The target is an archaeal DUF371 domain-containing protein. The site lies mostly on its beta strands, where hydrophobic side chains sit among charged ones, and extends into nearby loops.

The target's sequence is: MRVVEEIQAFGNPNIQATHRTTLAITKDEQLTKRGDCIVAVKASKGALNLTPRFKEIASRDDATITVIMKVNHKEEVLRGQGSSKLTFRHPNDLVIRKSNYVCNRTLCIHSNKGACDLSREFVVALQNPNQMIVITLIAEVNE

The binder is an antibody Fv, which starts as: VH: QVQLQQSGADLVRPGASVKLSCTASGFPVREYEIHWVKQRPEQGLEWIGRILPVFGTIKYAPKFQDKATLTADTSSNTAYLQLSSLTSEDTAVYYCGRWTTTISWGQGTTLTVSS VL: DIVMTQSQKLMSTSVGDRVSITCKASQIVDILVAWYQQKPGQSPKPLIYLASRRATGVPDRFTGSGSGTDFTLTINNVQSDDLADYFCLQDYKSPQTFGAGTKLELK

The predicted pose of the binder on its target:
């Protein structure tokens, strides 16, 4: 069984996408070059804004989390796992982690990708502040 | 450009097994769900199952659980569908597909099971 | 298993017409329905995902609507190139299941 969330966001000239172990999406508008895990700004949702049904399914230890980012005709896919420790309480941010660390912004753990794993062609597209980014989150359990 | 190239048409006898291939270009098969679908004119499209190689997860439709085996070889960027104990009911076109928000389909492989 | 029912097996139309193809799920599938076009001898081509989103390169004369159990693919200003089979897919729950298809032909 699958549950889906859609998030609209935008690019920013300071997106570098160089962080090795995390990838982040934020409602915040401003980004400095020190935010090297941030790949989308002005997001329509943070962790808090996800539906109760999505939070329920994603908070299972057996859940698979898929994150699909689309910019024009380009697409990137990230996959991680849910956890019973996920809280989804952060009002502005969503963070994908390669590690098993959980905080109020964590969407998934044991991700196959961090920000640095996005293709550089895709990252160049993210640097346009007028570029809309469509982000699809999918939580799936076998049941 | 995302492409899935499937193995060519095959003619096999009942009772045999066959292994159909699906080679990806433009993306690493390791990181994507690869789905398999059977198509017959009278029975339409039937989902066989999917594999996600990065996590080693496989799901079969109950109807195909004892018929089909899904594997992937990430070094050759190829997914495989093995069908066992072939009967005339296995005569069909078989598609592989990369799933994201939609399915990007291969060209299909025609399998004919005939005595 | 979730049954996807397309009650119209065959629809005859003319260039310029508006046609609607329906698909009904046997249980709630939220918006996790996709639509595909298939021409004879070809693999399926994606048209619509998440009930209403157009796939890349699909003209905006193709629109999708619905949620829950009732879904519709609408083709405005039908072109001769639109002659094909059209089928829905639910991606809500495994096993994923397809509608039996609706064939669109010219009068």
């Amino acid at each position: 069984m699958r549950v889906v969330e859609e998030i609209q966001a935008f690019g920013n000239p300071n997106i570098q996408a160089t962080h090795r172990t995390t990838l982040a999406i934020t409602k915040d508008e401003q980004l400095t070059k020190r935010g090297d895990c941030i790949v989308a700004v002005k997001a329509s949702k943070g962790a808090l804004n996800l539906t109760p049904r999505f939070k329920e399914i994603a908070s299972r230890d057996d859940a698979t989390i898929t994150v699909i980012m689309k910019v024009n005709h380009k697409e990137e896919v990230l996959r991680g796992q849910g956890s019973s420790k996920l809280t989804f309480r952060h009002p502005n941010d969503l963070v994908i982690r390669k590690s098993n660390y959980v905080c109020n912004r964590t969407l998934c753990i044991h991700s196959n990708k961090g920000a640095c794993d996005l293709s550089r062609e895709f990252v160049v597209a993210l640097q346009n502040p007028n570029q809309m980014i469509v982000i699809t989150l999918i939580a799936e359990v076998n049941e | 450009q995302v492409q899935l190239q499937q193995s060519g048409a095959d003619l096999v006898r009942p009772g045999a097994s066959v292994k159909l291939s699906c080679t990806a270009s433009g993306f690493p098969v390791r990181e994507y769900e690869i789905h398999w679908v059977k198509q017959r004119p009278e029975q339409g499209l039937e989902w066989i199952g999917r594999i996600l190689p990065v996590f080693g997860t496989i799901k079969y439709a109950p109807k195909f659980q004892d018929k089909a085996t899904l594997t992937a070889d990430t070094s050759s960027n190829t997914a495989y569908l093995q069908l066992s104990s072939l009967t005339s009911e296995d005569t069909a076109v078989y598609y592989c597909g990369r799933w994201t928000t939609t399915i990007s389909w291969g060209q299909g492989t025609t399998l004919t099971v005939s005595s | 298993d979730i049954v996807m029912t397309q009650s119209q097996k065959l629809m005859s139309t003319s260039v310029g017409d508006r046609v609607s193809i329906t698909c009904k799920a046997s249980q709630i599938v939220d918006i996790l329905v996709a639509w595909y076009q298939q021409k004879p001898g070809q693999s399926p081509k994606p048209l619509i995902y998440l009930a209403s989103r157009r796939a890349t390169g699909v003209p905006d004369r193709f629109t999708g609507s619905g949620s829950g159990t009732d879904f519709t693919l609408t083709i405005n200003n039908v072109q001769s190139d639109d002659l094909a089979d059209y089928f829905c897919l639910q991606d809500y729950k495994s096993p994923q299941t397809f509608g039996a298809g609706t064939k669109l032909e010219l009068k």

Numbering runs sequentially along each chain and follows no antibody scheme. Nothing here is measured in a lab: the structures and the effect of every change are computed predictions. Each variant is built from and compared with the best design so far, which we call the reference.

Heavy W99 rests on target R2 and I138, light L50 on target V4 and E6, and light Y92 on target M1, with a backbone hydrogen bond to target R2. Would ordering heavy W99E with light L50Y and Y92M give us a better binder? No, a far worse one is predicted. The variant cannot be placed reliably on the target. Losing the tryptophan's broad surface is a plausible cause, but the three mutations are confounded.

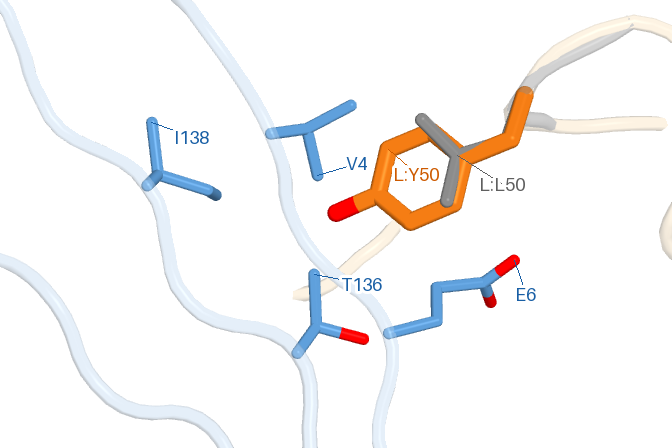
Light L50Y, laid onto the reference pose, is shown beside target V4, E6, T136 and I138, with the old side chain gray, the new one orange and target residues blue. The close-ups each come from a single predicted structure, whose polar contacts are dashed; only those that persist from model to model count as bonds in the text.

Does heavy W99D alone, replacing that ring against target R2 and I138, reduce affinity? Yes, predicted affinity falls sharply, and no dependable pose emerges. An acid might seem a natural partner for arginine, but this CDR-H3 position probably needs bulk to cover both the arginine and the isoleucine.

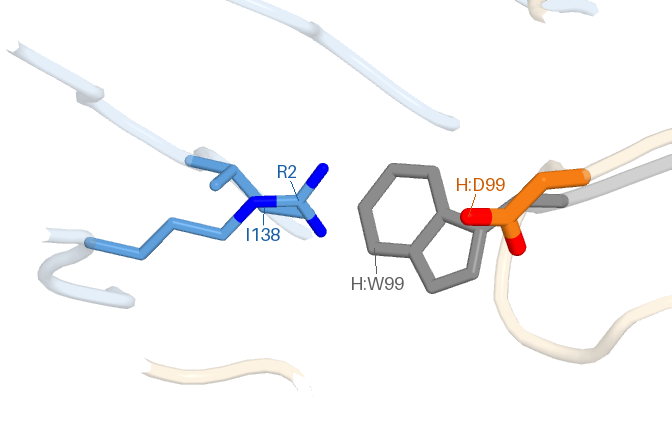
Heavy W99D is shown with target R2 and I138.

Light I31 lies against target V4, while light S94 has no lasting contact. Would you keep the light I31D and S94V variant or drop it? Drop it; modelled binding suffers badly. With the pose uncertain, we can only suspect that a charge beside the target's valine is costly, and the other mutation may contribute.

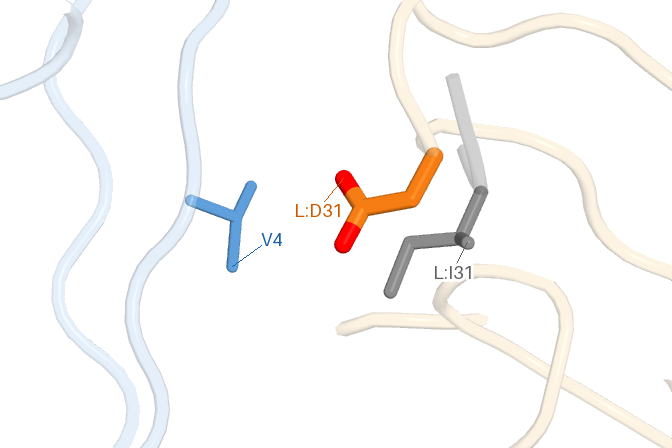
Light I31D is shown with target V4.

Heavy Y32 leans on target V77, heavy E33 forms a salt bridge with target R2 near target E140, and light Y92 meets target M1 and R2. Are heavy Y32D and E33K with light Y92L a gain or a loss for binding, in your view? Seemingly a large loss, by the prediction, which settles on no clear arrangement. Removing two aromatic rings could be responsible, as could facing an arginine with a lysine.

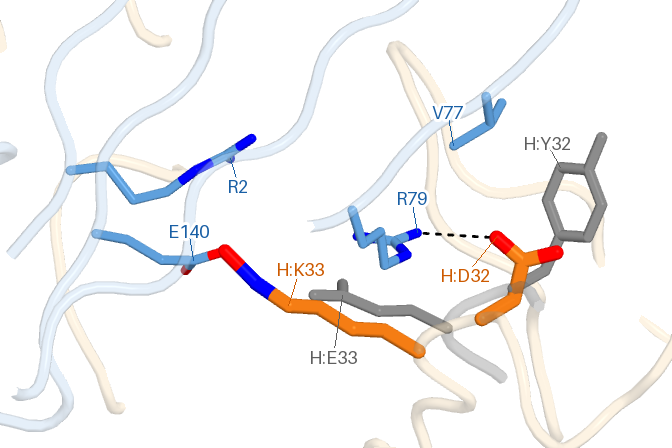
Heavy E33K and Y32D are shown with target R2, V77, R79 and E140.

Heavy V54, in CDR-H2, only grazes target N112. If the heavy V54L variant were made, would it lose grip on the target? No, its grip is expected to tighten. Leucine packs against target R79 and N112, so its extra carbon likely spans a gap that valine leaves open. This variant replaces the starting design as the reference.

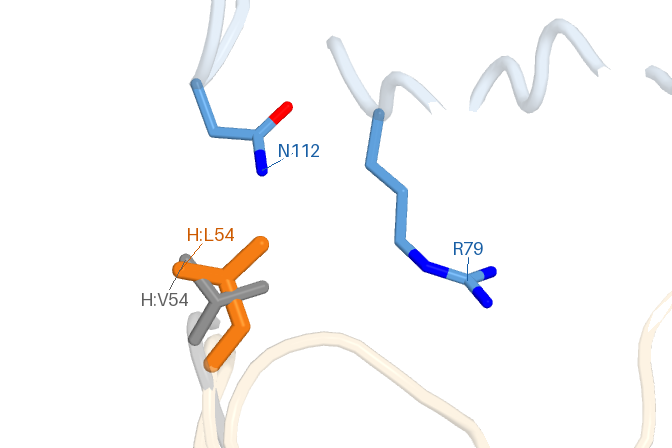
Heavy V54L is shown with target R79 and N112.

Light L32, in CDR-L1, sits against target R2 and V4. Would light L32F tighten or loosen the grip? Loosen it greatly, the prediction says. There is no trustworthy pose to inspect, though a rigid ring may fit poorly where the smaller leucine lies.

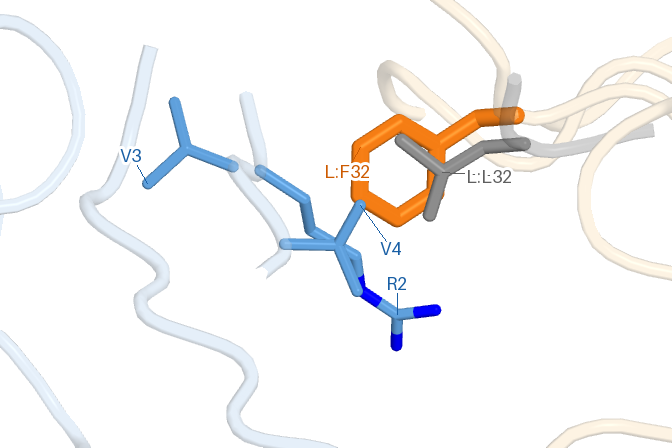
Light L32F is shown with target R2, V3 and V4.

Light Y49, in the framework, brushes target K70, and light K93, in CDR-L3, just reaches target M1 and E143. Would ordering light Y49M with K93R give us a better binder? Yes, a better one is predicted, and it becomes the reference. Light M49 still only brushes target K70, but light R93 now packs against target M1. Elsewhere, light R53 gains a hydrogen bond to target T136 and heavy F55 settles on target T64, while heavy T101 loses its hold on target K70 and T136. Arginine's broad tip may cover methionine better, although neither mutation can be credited alone.

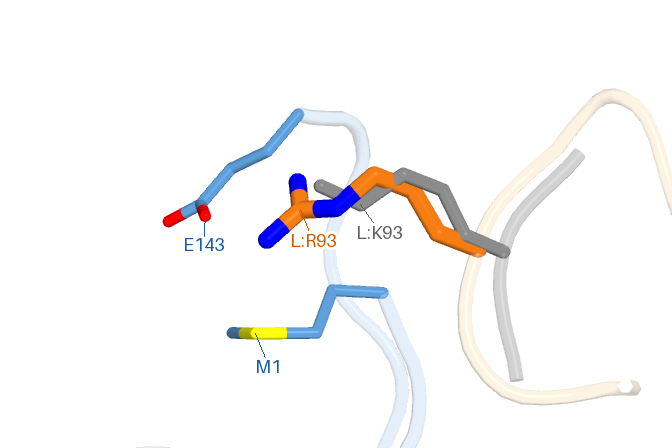
Light K93R is shown with target M1 and E143.

In this new reference, light L32 still contacts target R2 and V4. Does light L32F reduce affinity here? Yes, computed affinity drops steeply. The ring touches target R2, V3 and V4, but light L50 leaves target E6, light R93 leaves target M1, and heavy R98 loses its salt bridge to target E75. The added bulk seems to gain local contact by displacing other parts of the interface.

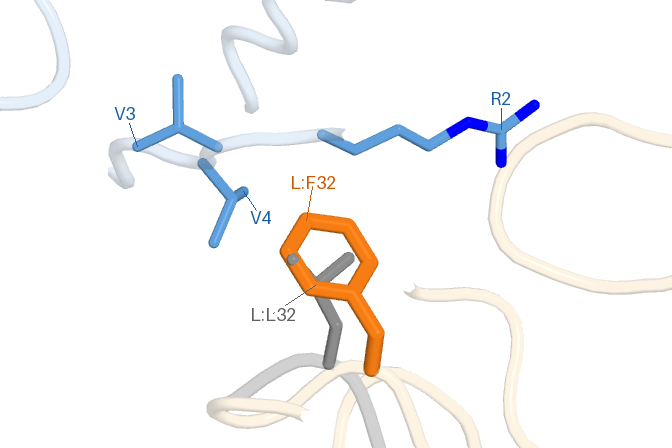
Light L32F is shown against target R2, V3 and V4.

Now pair heavy T102V, at a CDR-H3 position with no stable contact, with light L32F, over target R2 and V4. Would you keep this variant or drop it? Drop it; predicted binding is much weaker. Heavy V102 finds no partner either, while light F32 adds target V3 and light L50 again slips off target E6. The valine evidently does not offset the ring.

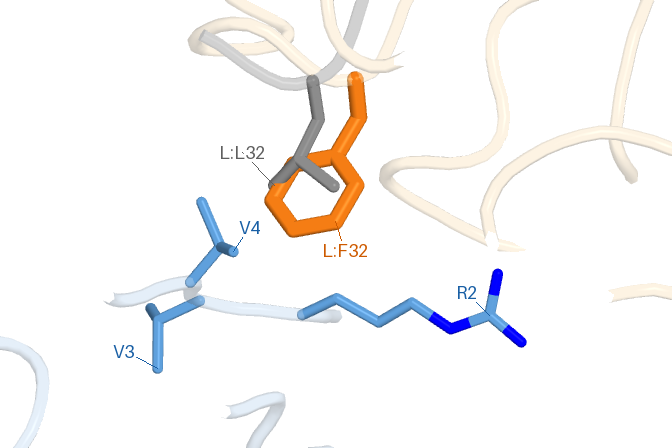
Light L32F is shown beside target R2, V3 and V4.

Heavy E31 makes a backbone hydrogen bond to target R79 and a salt bridge with target K113. Is heavy E31D, combined with light L32F at target R2 and V4, a gain or a loss? A large loss, as modelled. Heavy D31 keeps the hydrogen bond but not the salt bridge, and light F32 again adds target V3. Heavy F55 gains target Q81, but packing is lost between heavy T100 and target E75, light L50 and target E6, and light R93 and target M1. Phenylalanine, already harmful alone, is the likeliest cause.

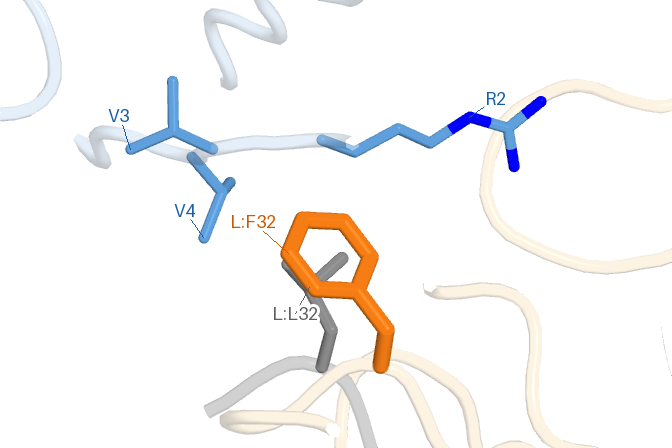
Light L32F is shown near target R2, V3 and V4.

Heavy Y32 covers target V77, light L50 covers target V4 and E6, and light D91 now only skims target R2. If we made heavy Y32K with light L50F and D91H, would the binder lose grip? Yes, its predicted grip loosens drastically, leaving no reliable pose. Crowding at light 50, a lost ring at heavy 32 and a lost acid near target R2 are all possible reasons.

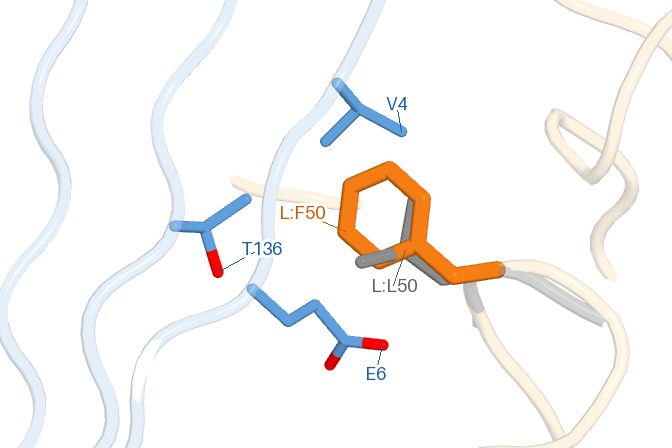
Light L50F, laid onto the reference pose, is shown with target V4, E6 and T136.

Heavy E31 holds target R79 and K113. In CDR-H3, heavy T100 packs against and hydrogen-bonds to target E75, and heavy T101 lightly touches target I68, T136 and I138. Would heavy E31D, T100V and T101A together tighten or loosen the grip? Tighten it, by the prediction, so all three enter the reference.

Heavy V100 now lies on target I68 and V77, and heavy A101 grazes target I68 and I138. Heavy D31 keeps its bond to target R79 and trades target K113 for a hydrogen bond to target N112. Heavy W99 gains a backbone hydrogen bond to target R79, heavy F55 reaches target Q81, and light D91 packs against target R2, while heavy R98 parts from target E75 and light L50 from target E6. Swapping threonine's hydroxyl for valine's methyl plausibly suits the hydrophobic patch, though the gain belongs to the set.

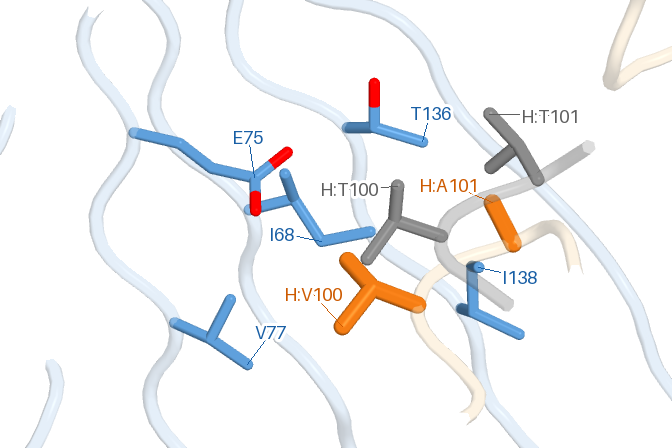
Heavy T100V and T101A are shown with target I68, E75, V77, T136 and I138.

Heavy F55, in CDR-H2, spreads over target T64, R79, G80 and Q81. Would ordering heavy F55D give us a better binder? No, a roughly equivalent one is predicted, and the reference stays. Heavy D55 makes no lasting contact, heavy D31 and W99 lose their backbone bonds to target R79, and light R93 leaves target M1. New polar contacts may compensate: salt bridges join heavy E33 to target R79 and heavy R98 to target E75, and heavy K59 hydrogen-bonds to target N142.

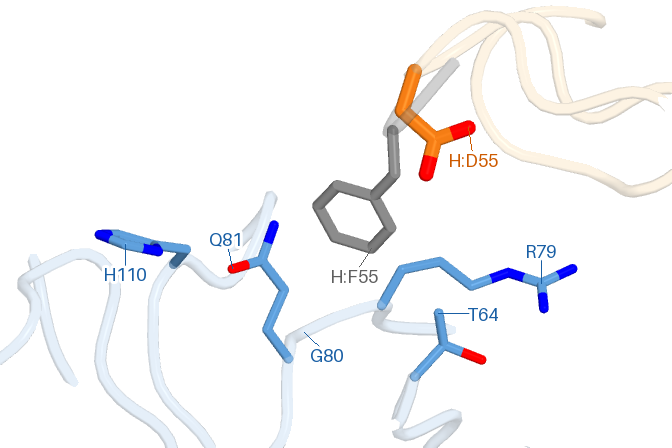
Heavy F55D is shown with target T64, R79, G80, Q81 and H110.

Heavy E33 pairs with target R2 but sits near the like charge of target E140, while heavy R50 pairs with target E140 but sits near target R2. Do heavy E33D and R50A reduce affinity? No, they raise the predicted affinity, and both are carried forward. Heavy D33 bridges to target R79, though still near target E140, and heavy A50 has no steady partner. Heavy K59 takes over the bridge to target E140 and rests on target N142, itself close to target R2. Heavy W99 loses its bond to target R79, and light D91 its packing on target R2. Rearranged charge pairs may explain the joint gain, even though like charges remain close.

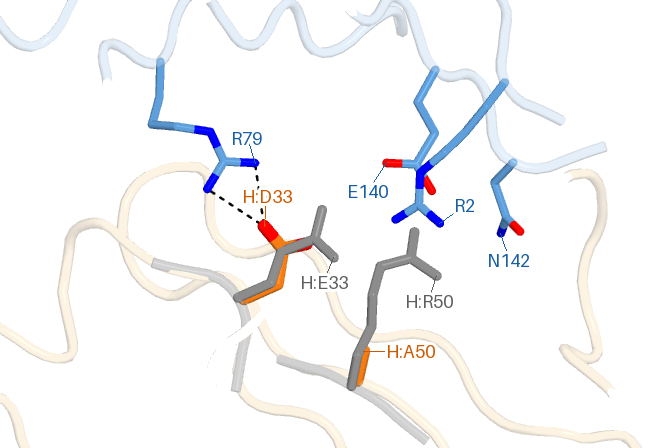
Heavy E33D and R50A are shown with target R2, R79, E140 and N142.

This variant is the best overall, predicted to bind far better than the start and with a confidently modelled interface. It carries heavy E31D, E33D, R50A, V54L, T100V and T101A, with light Y49M and K93R.

Its sequence is: VH: QVQLQQSGADLVRPGASVKLSCTASGFPVRDYDIHWVKQRPEQGLEWIGAILPLFGTIKYAPKFQDKATLTADTSSNTAYLQLSSLTSEDTAVYYCGRWVATISWGQGTTLTVSS VL: DIVMTQSQKLMSTSVGDRVSITCKASQIVDILVAWYQQKPGQSPKPLIMLASRRATGVPDRFTGSGSGTDFTLTINNVQSDDLADYFCLQDYRSPQTFGAGTKLELK

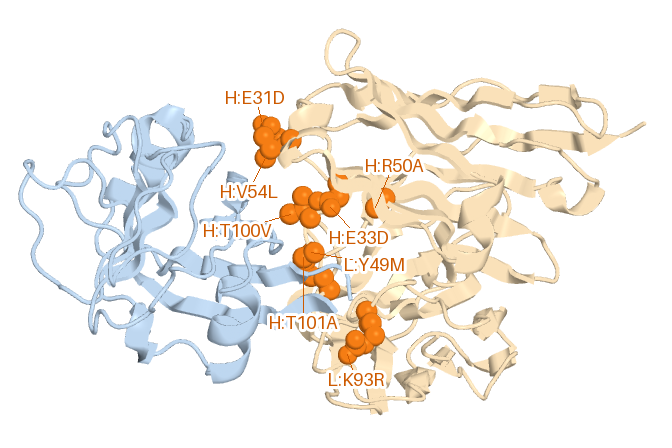
The whole final complex is shown with the target pale blue, the binder pale orange and the side chains that differ from the start as orange spheres.

So what does this target want from a binder? The predictions favor well-fitted hydrophobic side chains on its strands: a large aromatic at heavy 99 over target R2 and I138, leucine at light 32 against target R2 and V4, and leucine at heavy 54 reaching target R79 and N112. With less direct evidence, they favor valine at heavy 100 and tyrosine at heavy 32 around target V77, leucine at light 50 on target V4, and light Y92 and R93 on target M1.

Around these, the preferred design matches charges, with short acids at heavy 33 and light 91 for target R79 and R2, and bases at heavy 59 and light 53 for target E140 and E6. The ring at heavy 55 appears replaceable despite its broad contact. Above all, the predictions argue against an acid at heavy 99 and phenylalanine at light 32. Aromatics at light 50, an acid at light 31, a charge at heavy 32 and lysine at heavy 33 also deserve caution, though each fares badly only in variants that carry other mutations.